User: The target is a cupin type-2 domain-containing protein: MKQSLHEIPSTPLQAGEGASMQMLISSQTAPHFAMRKFVIKKEGFMPFHTNTVEHEQYVLKGKARVRMGDESFIAQKDDILFIPAGVAHSYHVIGDEDYEFLCLVPNQEDTIAMVKTGGQGCGC

The starting nanobody, numbered sequentially like the target, is: QLQLVESGGGLVQAGGSMRLSCAASGTISDMVAGWHRQAPGKQRELVAKIFGDYTKPDDSVKGRFTISRDNTKNTVYLQMNSLKVEDTAVYYCAALNFYGNEWDYWGQGTQVTVSS

Backbone model:
């Protein structure tokens, strides 16, 4: 099966600001892994949260400040991220470009929890 | 199935204040919660949303309306100040899961009427 990215609908996400997802390869096609593409618009973010599944990510474009557990770092084009299951993470886009990445997850039940960041004034 | 019940609506004069409450039948702290409204003859619109510690009011109500929640009571609030006649609408509490793109859970609505 072959599809072009522009044929796949983009789904805006309400958690965060400026975030959207495309389901590239779902469990209806592949038995073990889903492949998704995320876009977070410049100045946008996804909130600090945990998942019960691990994430494998490849950054396609842009830069973001990523918090992963107790660490914080800049992720940018051609960076590879591994987020272990249960490790809290967030993305805050920096610079003048949208942040875009591929995200592969196992086809398992995923329970998501929001994590407190110590108040409204800190998104990092 | 999560159930949402709004309260606190009614009649208020322009310039007045009102607080709406949305009681949830279960835990909503890990969901996106929001208030929507539908004025006569108009489509339902998002007024404000909350997820984690982050809140986002719509630009049309920014500075006048504040969304908040009390996780110990599983309750979401909308504080409405400096009310205008155009704020007259049925107000609905709604919630969705983190990766959701549609509001999956809705209350029955509470009428807010702002008189001049």

Advisor: All structures and binding changes here are computed predictions, not laboratory measurements.

User: The binder's K56, in CDR2, forms a salt bridge with target E17. Does K56R favour binding or disfavour it?

Advisor: Neither, the prediction suggests, so the starting design remains the incumbent. Arginine keeps the bridge, and binder F51 adds contact with target M114. Either positive side chain seems to serve.

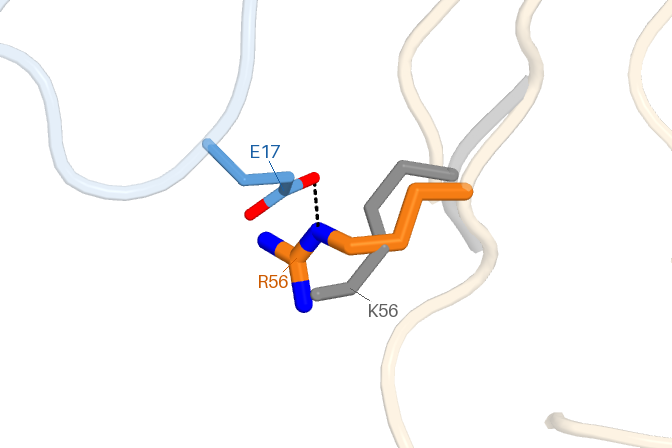
K56R beside target E17, with the old side chain gray, the new one orange and target residues blue. In every panel, a dashed line is a polar contact in that particular model; the text follows the consensus of the predictions, so the two can differ.

User: In CDR3, L96 rests against target Q14. Can L96Y be regarded as beneficial?

Advisor: No, it is predicted to be highly detrimental. The candidate has no reliable placement on the target, perhaps because the ring is too bulky.

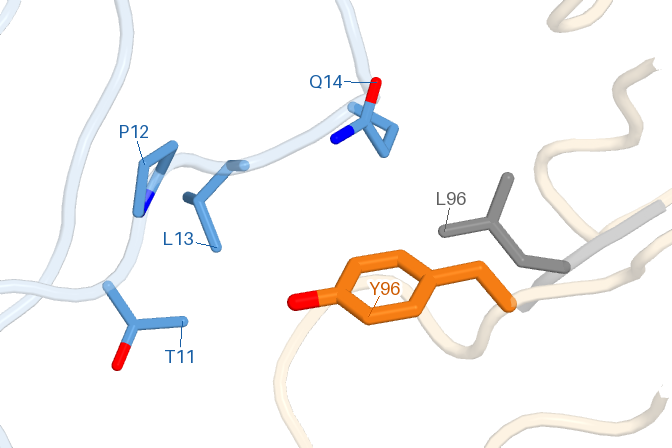
L96Y with target T11, P12, L13 and Q14.

User: CDR2's K49 hydrogen-bonds to the backbone and side chain of target Q14. What does K49L do to affinity?

Advisor: It sharply lowers predicted affinity, and the binding geometry becomes uncertain. Leucine's side chain cannot donate hydrogen bonds, which is the likely cost.

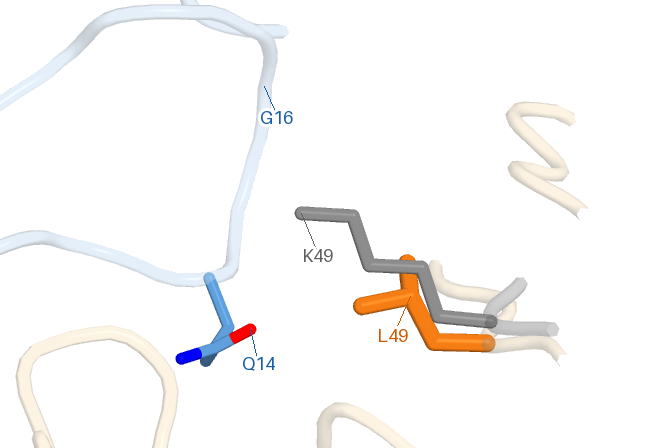
K49L with target Q14 and G16.

User: What happens to binding if we go with L96F, replacing the leucine against target Q14?

Advisor: Modelled binding gets much weaker, with no dependable pose. That points to ring bulk, rather than tyrosine's hydroxyl, as the earlier problem.

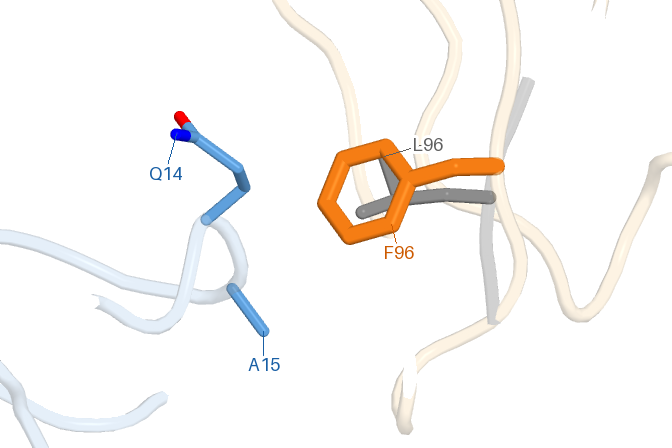
L96F with target Q14 and A15.

User: CDR3's Y99 lies against target F38 and I112. Is Y99F predicted to improve on the incumbent?

Advisor: No, they are roughly equal, so tyrosine stays. Phenylalanine retains target I112 but loses F38, suggesting that neither that contact nor the hydroxyl is essential here.

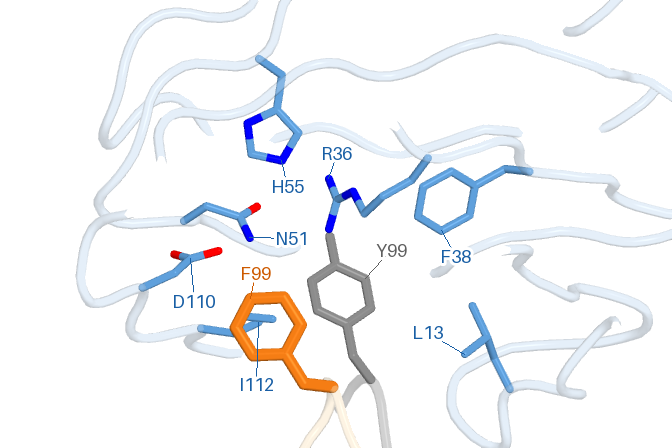
Y99F amid target residues including F38, N51 and I112.

User: CDR3's F98 nestles among target A15, M46, P47, H49, I112 and M114. Does F98V favour binding or disfavour it?

Advisor: It strongly disfavours predicted binding, and no convincing complex emerges. Valine is probably too short to fill this largely hydrophobic pocket.

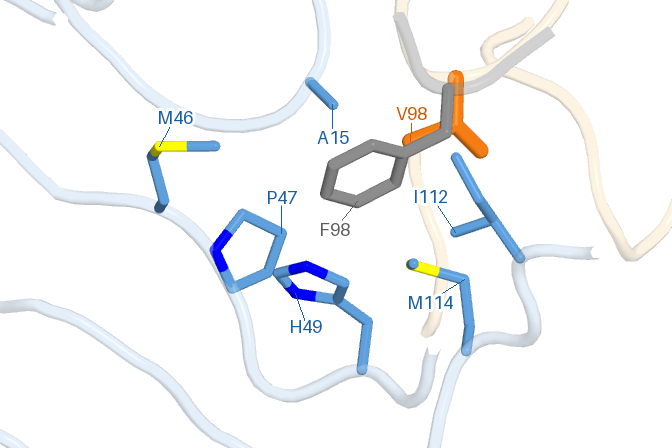
F98V with target A15, M46, P47, H49, I112 and M114.

User: CDR3's G100 only grazes target P12, L13 and Q14. Can G100Y be considered beneficial?

Advisor: No, it is computed to be detrimental, and its placement is unclear. Such light contacts don't explain the loss, though the loop may need glycine's flexibility.

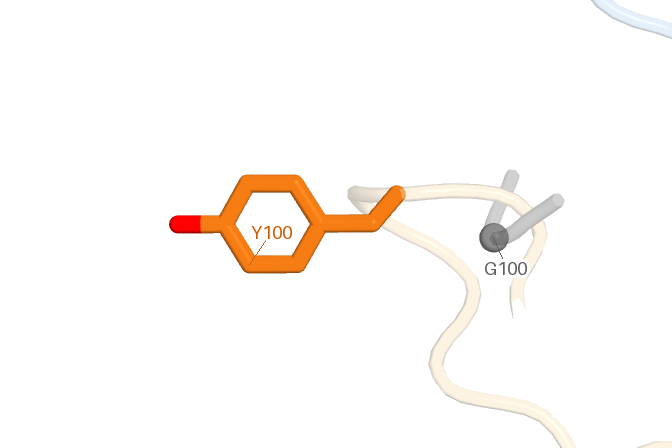
G100Y laid onto the earlier design's pose, with no target residue close enough to draw.

User: CDR1's D30 touches target A113 and hydrogen-bonds to the backbone of M114. What does D30N do to affinity?

Advisor: Nothing meaningful; predicted affinity holds steady and the incumbent stays. Asparagine merely brushes target I112, A113 and M114, while binder Y99 gains a hydrogen bond to target N51. The changes may offset each other.

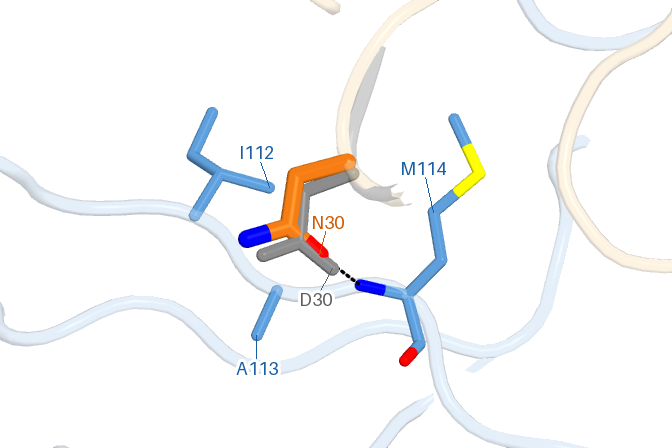
D30N with target I112, A113 and M114.

User: CDR2's F51 contacts target A15, G16, F45 and P47. What happens to binding with F51L?

Advisor: Predicted binding improves, and this candidate becomes the incumbent. Leucine keeps target A15 and P47, trading G16 and F45 for M114. Binder K49 gains a hydrogen bond to the target's G16 backbone, and binder Y54 gains one to target E17, although binder F98 loses target P47. The smaller side chain may let its neighbours settle closer.

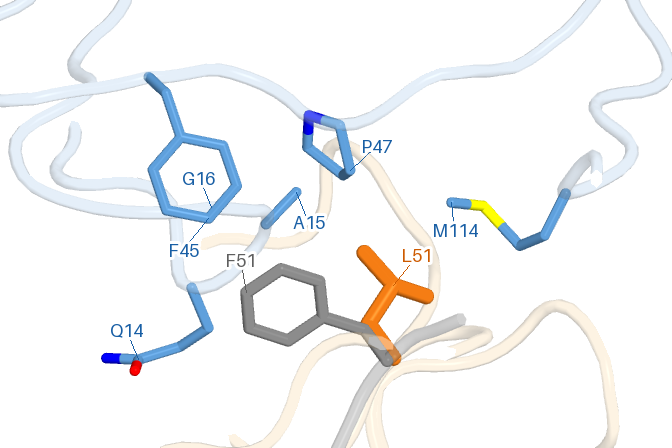
F51L with target residues including A15, G16, F45, P47 and M114.

User: CDR2's Y54 now lies against target G16 and F45 and hydrogen-bonds to E17. Is Y54R predicted to improve on the new incumbent?

Advisor: No, it is a large step backward, without a trustworthy pose. Arginine could in principle pair with target E17, but apparently cannot replace the aromatic packing.

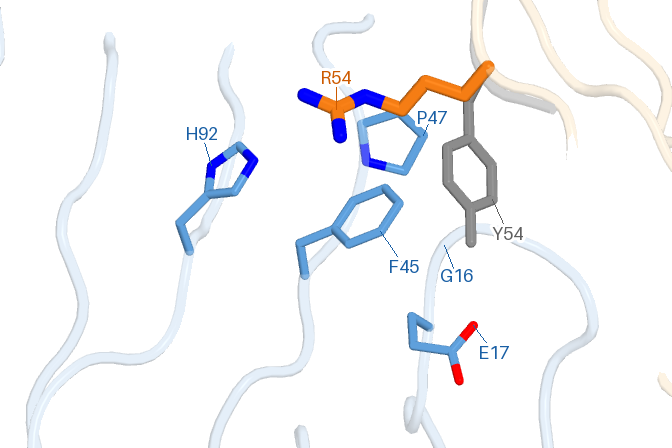
Y54R with target G16, E17, F45, P47 and H92.

User: Binder F98 still contacts target A15, M46, H49, I112 and M114. Does F98S favour binding or disfavour it?

Advisor: It heavily disfavours modelled binding, leaving the interface unresolved. As with valine, the pocket probably misses a large hydrophobic ring.

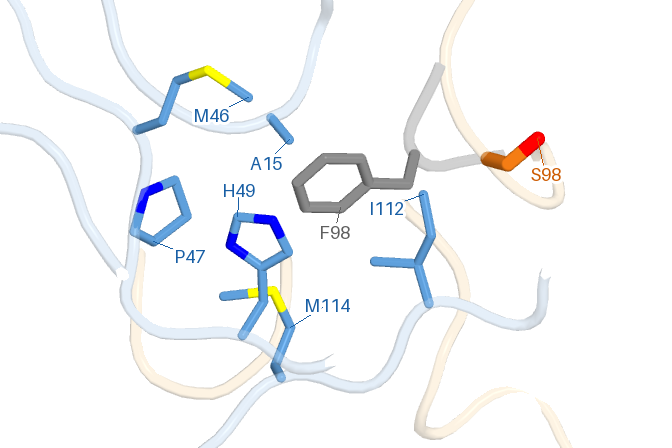
F98S with target A15, M46, P47, H49, I112 and M114.

User: Can L96R, at the leucine touching target Q14, be regarded as beneficial?

Advisor: No, it is expected to be severely detrimental, and the candidate cannot be placed reliably. A long, charged side chain seems to fit no better than the rings.

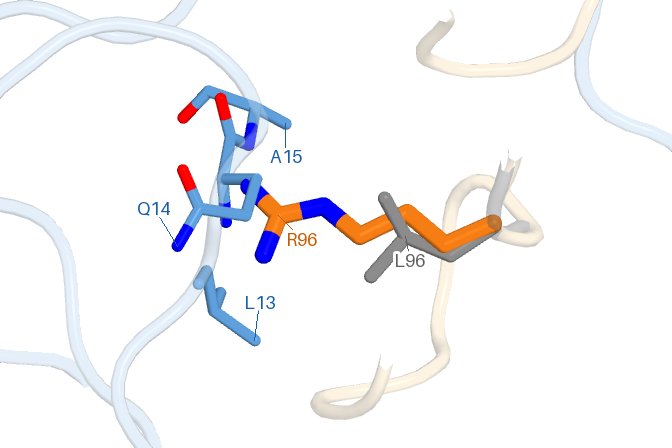
L96R laid onto the earlier design's pose, with target L13, Q14 and A15.

User: What does Y54S do to affinity, given that tyrosine's contacts with target G16, E17 and F45?

Advisor: It lowers predicted affinity. Serine only skims target F45, and binder D30 loses its hold on target A113 and M114. A hydroxyl without the ring's reach and surface appears insufficient.

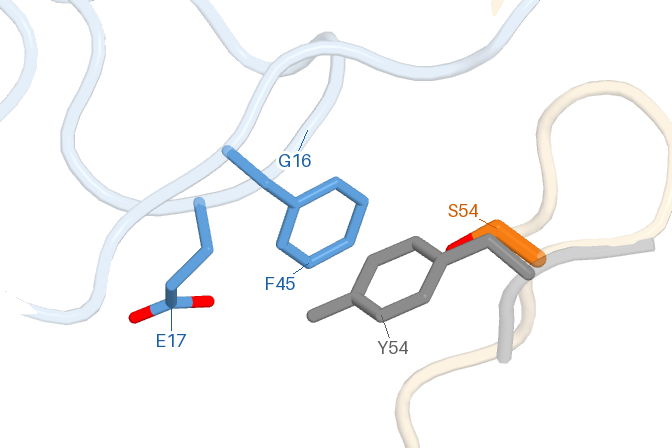
Y54S with target G16, E17 and F45.

User: Binder K49 now hydrogen-bonds to target Q14's side chain and the Q14 and G16 backbones. What happens with K49S?

Advisor: Computed binding gets weaker. Serine hardly reaches target Q14, binder D30 loses target A113 and M114, and binder L51 loses target P47. Binder K56 takes over the bonds to the Q14 and G16 backbones, which may cushion the loss.

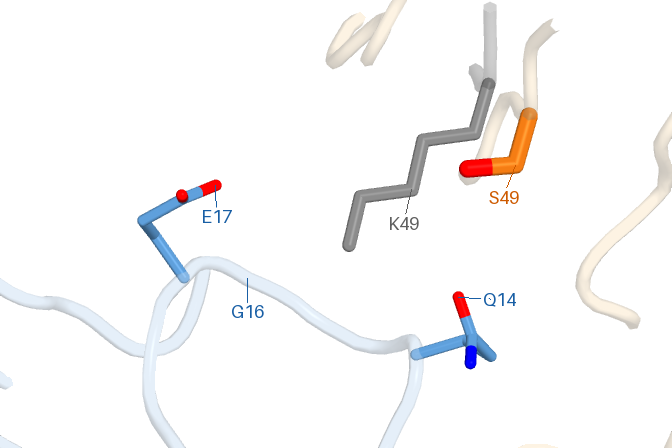
K49S with target Q14, G16 and E17.

User: Is L96G, which removes the side chain lying against target Q14, predicted to be an improvement?

Advisor: No, a step backward. Glycine makes no lasting target contact. Binder G100 gains a backbone hydrogen bond with target Q14, but binder K49 loses its bond to that glutamine's side chain, and binder D30 loses target A113 and M114. Some packing at binder position 96 seems necessary.

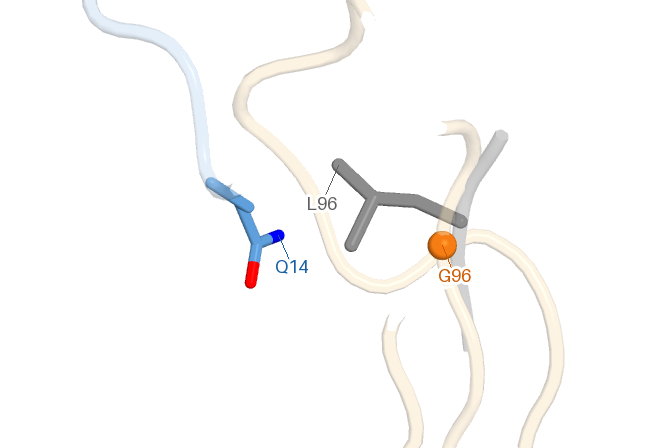
L96G with target Q14.

User: At that same contact with target Q14, does L96V favour binding or disfavour it?

Advisor: It greatly favours predicted binding, making F51L+L96V the incumbent. Valine still touches target Q14. The binder's G100 bond appears, with the same K49 and D30 losses as for glycine, but now binder N101 also rests against target P12, and binder K56 against target E17. Valine may be compact enough to let CDR3 settle while preserving the packing that glycine lacks.

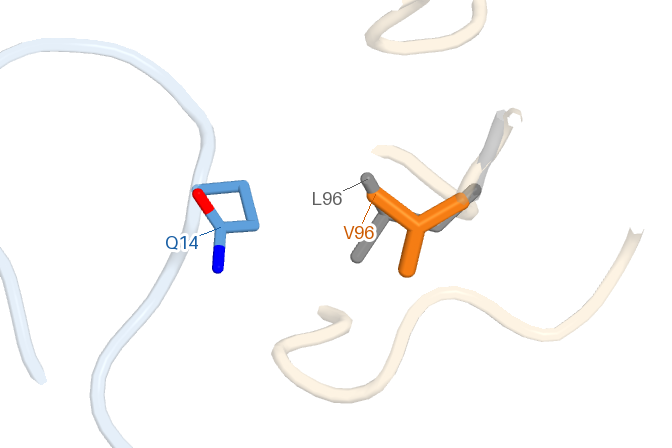
L96V with target Q14.

User: With binder V96 against target Q14, can V96Y be regarded as beneficial?

Advisor: No, it is predicted to be very detrimental. Again no credible pose emerges, consistent with too little room for a ring.

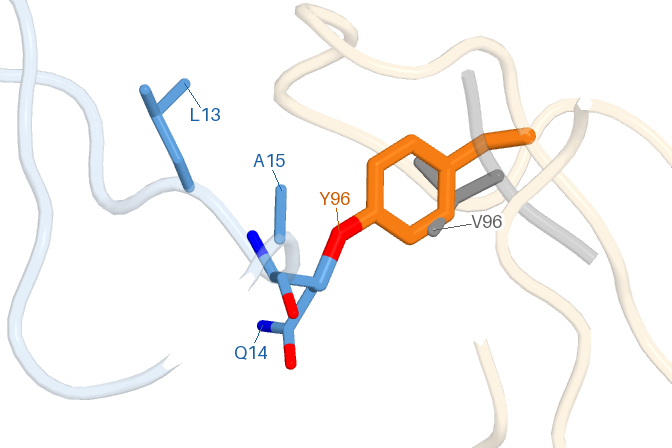
V96Y with target L13, Q14 and A15.

User: Binder D30 now only brushes target I112 and M114. What does D30N do to affinity in this setting?

Advisor: It raises predicted affinity, and the mutation is kept. Asparagine sits against target I112 and hydrogen-bonds to its backbone, plausibly because an amide can donate where aspartate cannot. Earlier, this mutation cost existing contacts; here those are already gone, which may explain the different outcome.

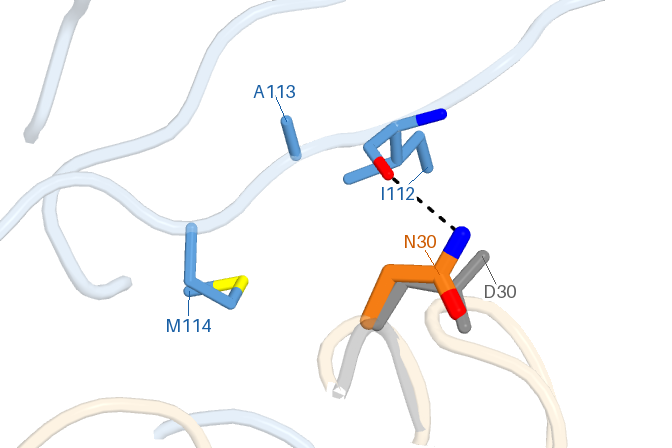
D30N with target I112, A113 and M114.

User: Which design is best overall?

Advisor: D30N+F51L+L96V has a confidently modelled interface and is predicted to bind far better than the start: QLQLVESGGGLVQAGGSMRLSCAASGTISNMVAGWHRQAPGKQRELVAKILGDYTKPDDSVKGRFTISRDNTKNTVYLQMNSLKVEDTAVYYCAAVNFYGNEWDYWGQGTQVTVSS

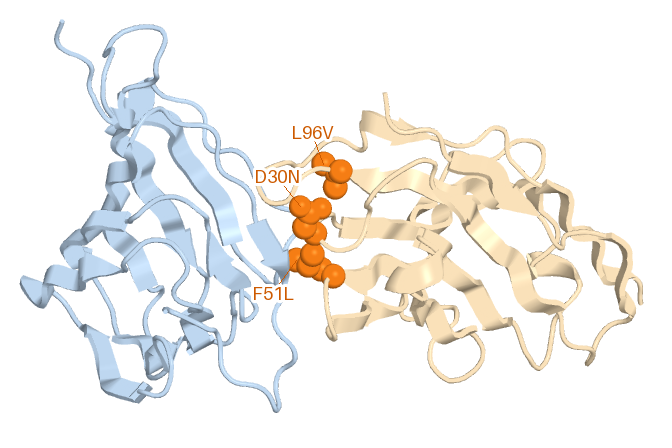
The whole final complex, with the target pale blue, the binder pale orange and the side chains changed by D30N+F51L+L96V as orange spheres.

User: What does this target want from a binder?

Advisor: The predictions favour a close fit around target Q14. The binder supplies packing from V32, V96 and W103, and hydrogen bonds from K49, N101 and the G100 backbone. They also favour aromatic anchors, with binder F98 in the pocket around target M46, H49 and I112, and binder Y54 spanning target F45 and E17.

Compact hydrophobic side chains do best at binder positions 51 and 96, leucine and valine respectively, and with those present asparagine is preferred at 30. In the starting design, position 56 accepts lysine or arginine, and 99 accepts tyrosine or phenylalanine.

The predictions argue against rings, arginine or glycine at binder position 96, tyrosine at 100, shrinking F98, and giving up K49's amine or Y54's ring.